The target is a DUF4242 domain-containing protein from Pseudomonadota.

Target sequence: MKKIFEIPVYNEEVREIVRAGRSHNTLEDSWADMHLIEIRAHTAGEAMEICRRKHPEKMGFVLGDAAESVA

Starting antibody Fv, with the heavy and light chains each numbered sequentially: VH: QVQLQQSGPRLVRPSQTLSLTCAISGDSIKSRVAAWSWIRQSPSRGLEWLGRTLYFRRWIDDYAVSVKSRITVNPDTSRNQFTLQLNSVTPEDTALYYCARMNVVPSSSSRGEYYWGQGTLVTVSS VL: QSALTQPASVSGSPGQSITISCTGTSSDVGGGNYVSWYQQHPDKAPKVLLYEVSKRPSGVSSRFSGSKSGNTASLTISGLQAEDQADYHCSSYANGYYLVFGGGTKLTVL

This is the structural model for those sequences.
Amino acid sequence: MKKIFEIPVYNEEVREIVRAGRSHNTLEDSWADMHLIEIRAHTAGEAMEICRRKHPEKMGFVLGDAAESVA
Amino acid sequence: QVQLQQSGPRLVRPSQTLSLTCAISGDSIKSRVAAWSWIRQSPSRGLEWLGRTLYFRRWIDDYAVSVKSRITVNPDTSRNQFTLQLNSVTPEDTALYYCARMNVVPSSSSRGEYYWGQGTLVTVSS
Amino acid sequence: QSALTQPASVSGSPGQSITISCTGTSSDVGGGNYVSWYQQHPDKAPKVLLYEVSKRPSGVSSRFSGSKSGNTASLTISGLQAEDQADYHCSSYANGYYLVFGGGTKLTVL
Repeated sequence: MKKIFEIPVYNEEVREIVRAGRSHNTLEDSWADMHLIEIRAHTAGEAMEICRRKHPEKMGFVLGDAAESVA
Repeated sequence: QVQLQQSGPRLVRPSQTLSLTCAISGDSIKSRVAAWSWIRQSPSRGLEWLGRTLYFRRWIDDYAVSVKSRITVNPDTSRNQFTLQLNSVTPEDTALYYCARMNVVPSSSSRGEYYWGQGTLVTVSS
Repeated sequence: QSALTQPASVSGSPGQSITISCTGTSSDVGGGNYVSWYQQHPDKAPKVLLYEVSKRPSGVSSRFSGSKSGNTASLTISGLQAEDQADYHCSSYANGYYLVFGGGTKLTVL
């Protein structure tokens, strides 16, 4: 049965641009701050892999560790 | 139960450094979803966010432009507390200072975890 | 930094519904930015009522609801009660991480 994992994510490139008073071309300014992303997966490793595909590090995303939602 | 307990001097002279401490119980300062914040309140300016620190692989700090040149928020992981330092104060810095735990991001597991300290009225006067 | 604009005061009678507005700009309220609402009774610290525009923390009555349209967020209190008499503050992130507050609204229950 799949579980729900929460992964904190922000975008360092967006953060740098927003702090310089500009906006990123494609990503919202809110990516300058941390988001908890919910991923349904069987394991924490699977959740991280799914999250990385949606939020690639080469595009400036910084991911924290997956934690299983307890509620 | 998360509680924030404030301490520090209530009278500070102009040009000195205002220093306040916020002790955390019931949560870790390295909480993955919390921003450890300082807010002040005065009759003339209402609520004013001063800045925050949070832990995400490293300590990430953000400060209000109005105080950015004078403010530091320092985490102390060994004591599970964080401090406000505001340099070169003037009477305009007289206010009721709050520390707060605020959600940085949405999360189903973080519902209702906004907590404020009891407040410290700081007077800046000769 | 731009402050968010709230009416200085509003009033209502028990049982009525009232709405408090919070107007900002496209850089804060009008963007995809988070809006929160706080209730503050005299001599007490603010207490969060709503976060992310309309979400209620556990323990907050469903009488409190929120919405946003354009650059204006709204807090609605239905079934007004005497204990709702307090100051109400809004906040929004600006430019993704900088937090700004409204000037506050004093609600009087008549």

Every structure and outcome here is a computed prediction, and none comes from a measurement.

What happens with heavy Ile60Leu/light Tyr97Phe, two conservative mutations in CDR-H2 and CDR-L3?

Result: The pair is predicted to strengthen binding and becomes the current lead. Heavy Ile60 rests against target Tyr10, whereas the leucine leans on target Arg15, and heavy Leu54 loses touch with target Met34. Light Phe97 keeps the tyrosine's contacts with target Val18, Arg19 and Asp33 and adds Ala32. Dropping the hydroxyl may help the ring settle on this partly nonpolar patch, but neither mutation can be credited alone.

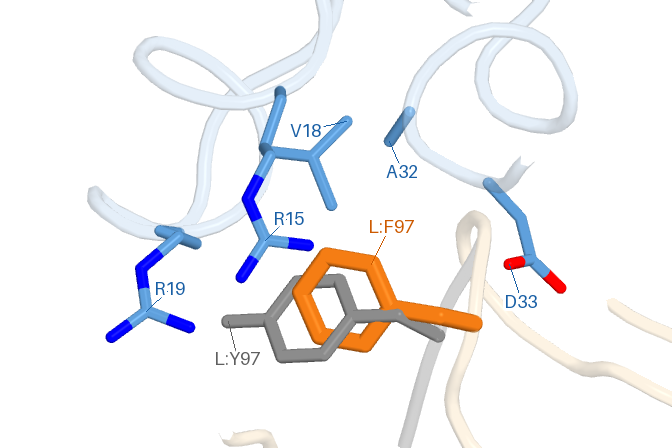
Light Tyr97Phe beside target Arg15, Val18, Arg19, Ala32 and Asp33, with the old side chain in gray, the new one in orange and the target's residues in blue. Here and below, any dashes link polar atoms that lie close in one sampled model; the description keeps to bonds found in a majority of the models.

How does light Tyr93Lys, which puts a positive charge in CDR-L3, fare?

Result: It is a predicted gain and is carried forward. The tyrosine only grazes target Asp33, while the lysine forms a salt bridge with it. That aspartate already pairs with heavy Arg52, so the likely benefit is a second positive partner for the same carboxylate.

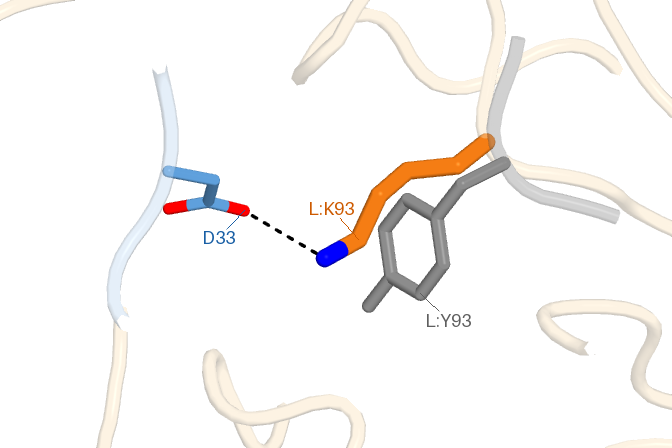
Light Tyr93Lys next to target Asp33.

Does it matter if heavy Arg111Leu takes a charge out of CDR-H3?

Result: The mutation is predicted to be tolerated, and the current lead stays as it is. The arginine brushes Val70 and Ala71 at the end of the target chain, and the leucine finds no lasting contact. Such a faint touch apparently contributes little.

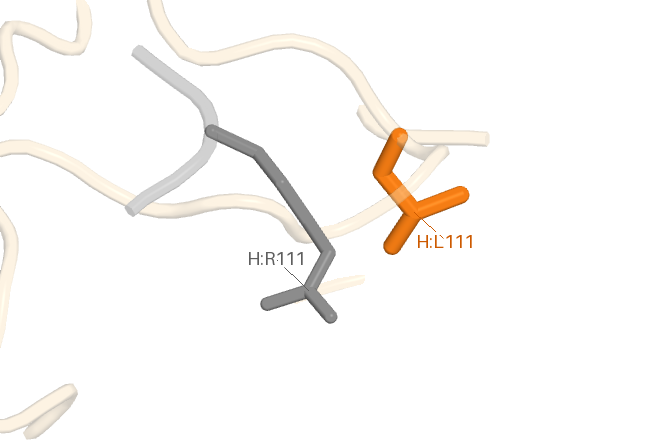
Heavy Arg111Leu, with the old binder laid onto the new pose and no target residue near enough to draw.

What does shrinking a CDR-L1 side chain with light Tyr34Ser do?

Result: Predicted binding is about the same, so the tyrosine stays. Neither residue holds a steady contact with the target, which probably explains why a whole aromatic ring can go with so little effect.

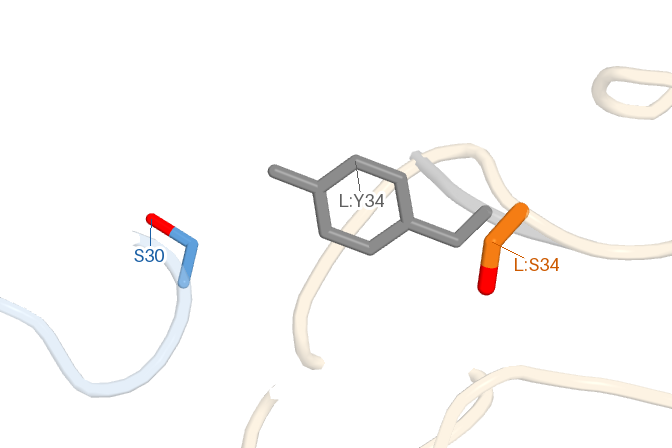
Light Tyr34Ser, shown with target Ser30.

What about heavy Arg32Lys/Leu60Phe, in CDR-H1 and CDR-H2?

Result: This variant comes out level in the prediction and is not kept. Heavy Arg32 hydrogen-bonds to the backbone of target Glu6 and Asp65 and lies against Pro8 and Ala67, but the lysine merely skims Asp65. Heavy Phe60 contacts target Tyr10 and Arg15, as the leucine does in the current lead, while heavy Asp61 loses a backbone hydrogen bond to that arginine. Either the lost contacts are worth little or the larger ring makes up for them.

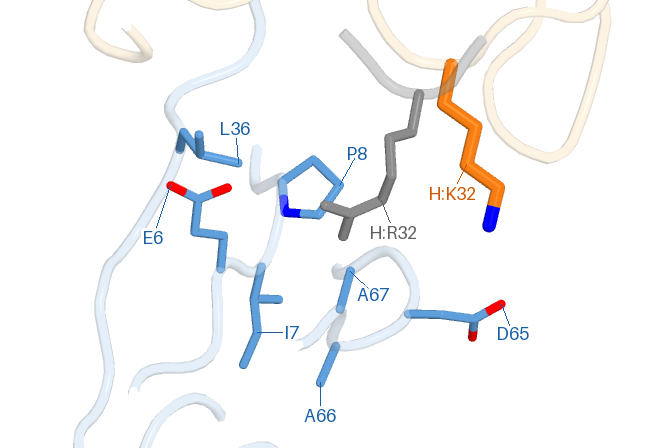
Heavy Arg32Lys among target residues including Glu6, Pro8, Asp65 and Ala67.

How does heavy Arg32His/Ser109Leu, spanning CDR-H1 and CDR-H3, compare?

Result: The pair is predicted to be neutral, leaving the current lead in place. Heavy His32 stays against target Pro8 but lacks the arginine's hydrogen bonds and its contact with Ala67. Heavy Ser109 has no steady partner, and the leucine only just reaches target Glu6, Ser69, Val70 and Ala71, perhaps too loosely to bury much of its nonpolar surface.

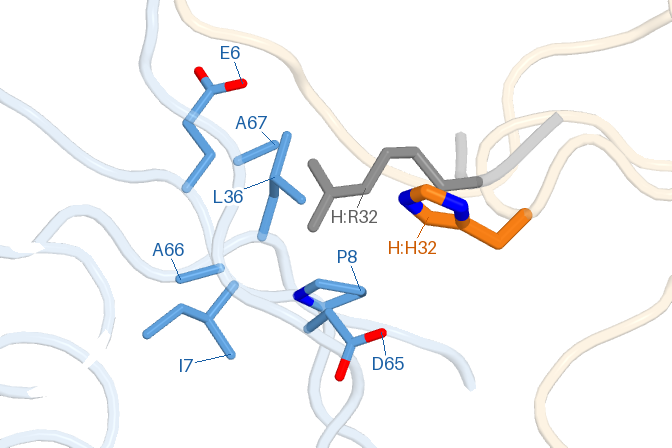
Heavy Arg32His with nearby target residues, including Glu6, Pro8, Asp65 and Ala67.

What comes of placing an aromatic ring in CDR-H1 with heavy Val33Phe?

Result: The variant comes out ahead in the prediction and takes over as the current lead. The short valine hardly reaches target Leu36, whereas the phenylalanine sits against both Leu36 and Pro8. These two strand residues offer a nonpolar surface, and the larger side chain plausibly shields more of it from water.

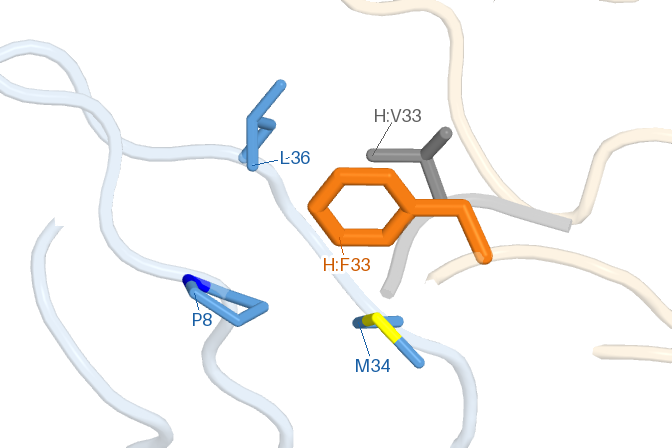
Heavy Val33Phe beside target Pro8, Met34 and Leu36.

What is the effect of heavy Arg52Lys, which exchanges one positive residue for another in CDR-H2?

Result: It is predicted to weaken binding, so the arginine remains. The lysine keeps the salt bridge to target Asp33 and avoids the arginine's close approach to the like charge of target Arg15. Elsewhere, however, heavy Asp62 now lies near the equally negative target Asp33, and heavy Phe33 loses target Pro8. Arginine's broad guanidinium group may organize this cluster of charges in a way that a single amino group cannot.

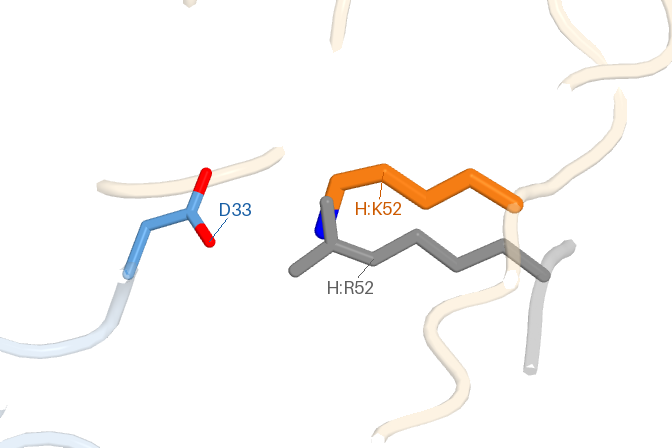
Heavy Arg52Lys next to target Asp33.

And what if heavy Arg52Gln puts an uncharged polar residue there?

Result: The predicted loss is large, and the mutation is dropped. Glutamine makes no lasting contact with the target, so the salt bridge to Asp33 disappears, and heavy Val105 also parts from target His35. Together with the lysine variant, this suggests that the positive charge matters greatly and that arginine's shape adds something further. Relief from the repulsion with target Arg15 does not appear to compensate.

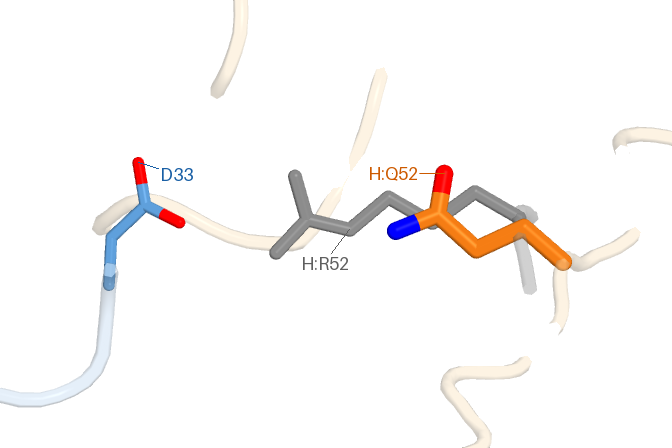
Heavy Arg52Gln, shown with target Asp33.

How does the interface respond to a negative charge in CDR-H3, from heavy Ser108Glu?

Result: The prediction hardly moves, and the current lead keeps its serine. That serine hydrogen-bonds to target Ser69, while the glutamate has no regular partner. This bond to a target loop seems dispensable, perhaps because water can readily replace it.

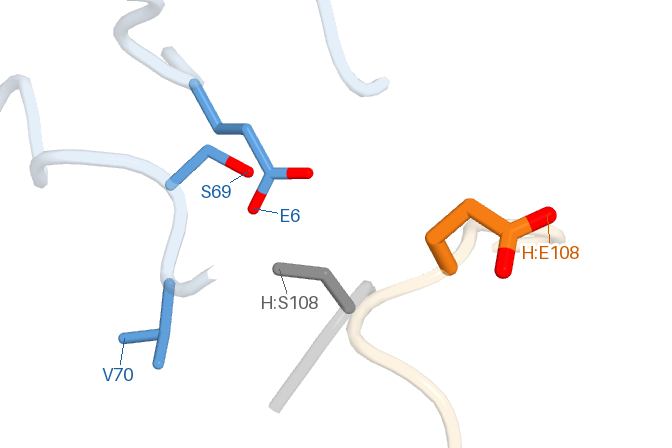
Heavy Ser108Glu near target Glu6, Ser69 and Val70.

What follows when heavy Arg58Gln/heavy Ser108Arg/light Gly96Arg redistributes charge across CDR-H2, CDR-H3 and CDR-L3?

Result: The combination is predicted to be damaging and is set aside. Heavy Gln58 gives up the arginine's salt bridge to target Glu12, along with its proximity to Arg15, and only brushes Tyr10. Heavy Arg108 trades the hydrogen bond to target Ser69 for a salt bridge with Glu38 and contact with Ala71. Light Gly96 skims target Asp29, Ser30, Ala32 and Asp33, whereas the arginine pairs with Asp29 and hydrogen-bonds to Ser23. Light Lys93 also settles against target Asp33, and heavy Val105 leaves target His35.

New salt bridges therefore do not guarantee a predicted gain. Losing the pairing with target Glu12 may be costly, as may losing a flexible glycine, but this variant cannot separate the causes.

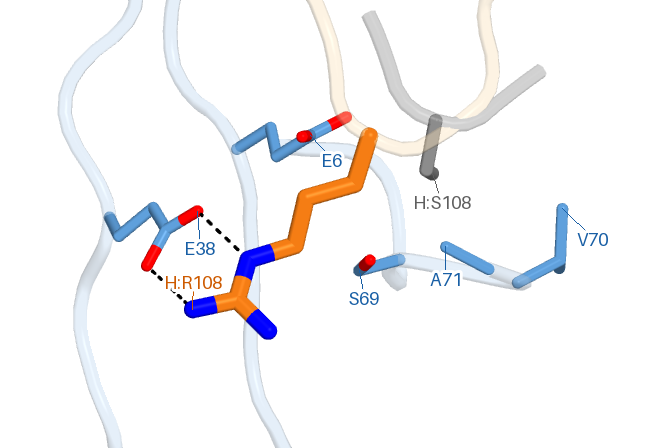
Heavy Ser108Arg with target Glu6, Glu38, Ser69, Val70 and Ala71.

What does heavy Phe33Arg do by replacing the CDR-H1 ring with a charge?

Result: It comes out behind in the prediction, and the current lead is unchanged. The arginine forms a salt bridge with target Glu6 and still lies along Leu36, but it gives up the ring's contact with Pro8. Nonpolar cover for the proline is probably worth more here than an ion pair, whose partners must shed water to meet.

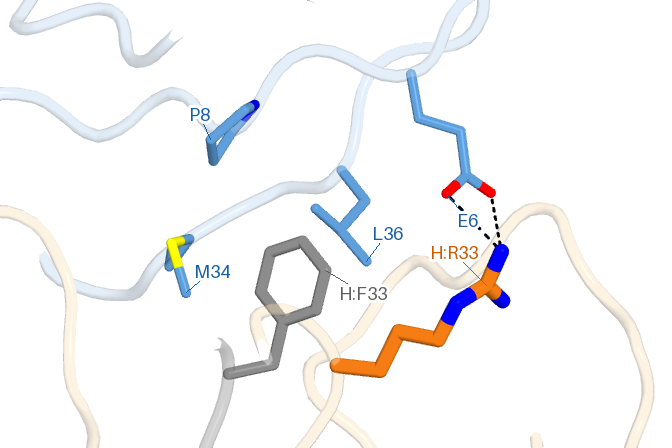
Heavy Phe33Arg beside target Glu6, Pro8, Met34 and Leu36.

What about reversing the charge next door, with heavy Arg32Asp?

Result: The reversal is predicted to be tolerated, though it is not adopted. The aspartate loses the arginine's contact with target Pro8 and its hydrogen bond to the Asp65 backbone, and heavy Phe56 slips off target Val62. With no second mutation to mask the effect, this is the clearest sign that heavy Arg32 matters less than its contacts imply.

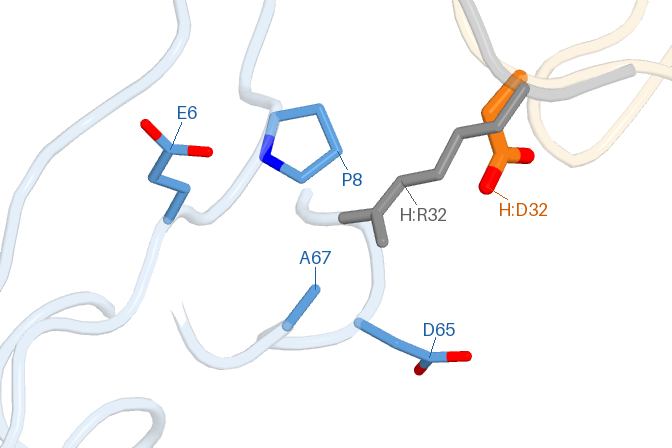
Heavy Arg32Asp near target Glu6, Pro8, Asp65 and Ala67.

Where does heavy Arg32Leu/heavy Ser108Thr/light Tyr98Pro land, with mutations in CDR-H1, CDR-H3 and CDR-L3?

Result: It is predicted to weaken binding, and none of the three is retained. Neither new heavy residue engages the target steadily, so their predecessors' contacts with target Pro8, Asp65 and Ser69 go. Light Tyr98 grazes target Val18 and Arg19, while the proline grazes Asp33. Around it, light Phe97 loses target Ala32 and Asp33, and target Arg19 hydrogen-bonds to the backbone of light Gly96 instead of heavy Asp61. Since both heavy positions accept other residues, a proline that reshapes CDR-L3 is the likeliest cause, although it is not tested alone.

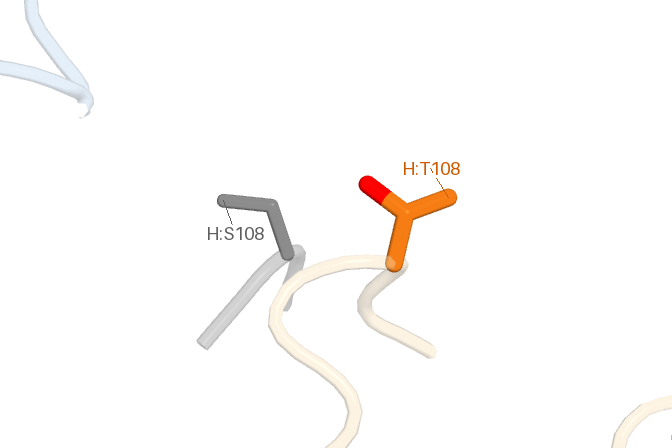
Heavy Ser108Thr, with the old binder overlaid on the new pose and no target residue close enough to show.

How does heavy Phe33Leu/Met102Leu/Arg111Lys, in CDR-H1 and CDR-H3, perform?

Result: The trio is predicted to be advantageous and becomes the current lead. Heavy Leu33 keeps nonpolar contact with target Pro8 but lets go of Leu36. Heavy position 102 has no steady target contact as either residue. Heavy Lys111 hydrogen-bonds to the backbone of target Ala71, where the arginine has no firm hold. Meanwhile, heavy Ser108 gains contact with target Val70, and heavy Val105 loses target Met34 and His35. A better grip on the target's tail may help, but these mixed changes do not reveal which mutation is responsible.

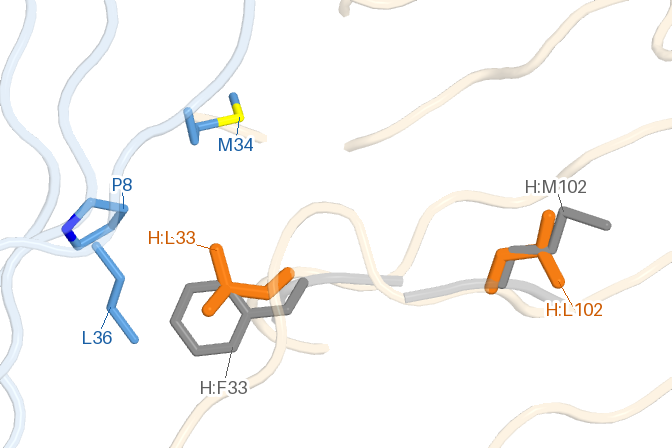
Heavy Phe33Leu/Met102Leu, shown with target Pro8, Met34 and Leu36.

That variant is the best overall, and it comes out far ahead of the starting antibody in the prediction. It carries heavy Val33Leu/Ile60Leu/Met102Leu/Arg111Lys and light Tyr93Lys/Tyr97Phe, and its interface is modelled with confidence.

Final sequence: VH: QVQLQQSGPRLVRPSQTLSLTCAISGDSIKSRLAAWSWIRQSPSRGLEWLGRTLYFRRWLDDYAVSVKSRITVNPDTSRNQFTLQLNSVTPEDTALYYCARLNVVPSSSSKGEYYWGQGTLVTVSS VL: QSALTQPASVSGSPGQSITISCTGTSSDVGGGNYVSWYQQHPDKAPKVLLYEVSKRPSGVSSRFSGSKSGNTASLTISGLQAEDQADYHCSSKANGFYLVFGGGTKLTVL

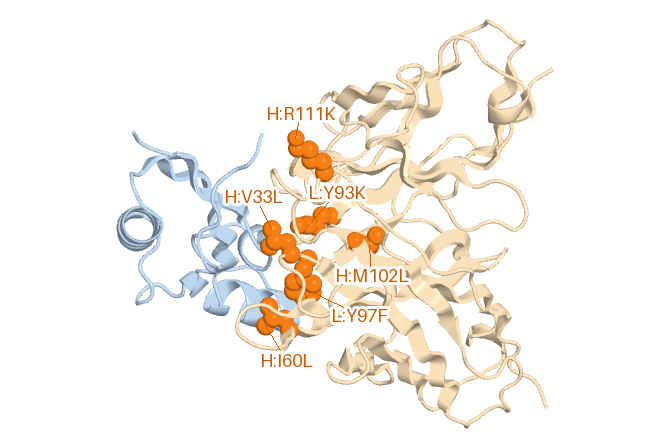
The whole final complex, with the target in pale blue, the binder in pale orange and the side chains that differ from the start as orange spheres.

So what does this target want from a binder? The predictions most clearly favor positive charge around target Asp33, supplied by arginine at heavy 52 and lysine at light 93. They also favor a nonpolar side chain at heavy 33 that reaches target Pro8, as phenylalanine and leucine do. Light Phe97, against target Val18, Arg19, Ala32 and Asp33, and heavy Leu60, against target Tyr10 and Arg15, are favored as a pair.

Other modelled contacts persist without being tested individually. Heavy Phe56 spreads over target Pro8, Tyr10, Met34 and Val62 to Gly64, while heavy Leu54, Val104 and Val105 share the nonpolar surface of target Met34 and Leu36. Heavy Arg58 pairs with target Glu12, and heavy Asp61 and Asp62 engage target Arg15 and Arg19.

Heavy 32 and 108 and light 34 look more forgiving, as does heavy 111, though the best design has lysine there. The predictions argue against replacing heavy Arg52, especially at the cost of its charge, and against trading the nonpolar contact at heavy 33 for a salt bridge. With less certainty, they also discourage proline at light 98 and giving up heavy Arg58 or light Gly96 in exchange for new ion pairs.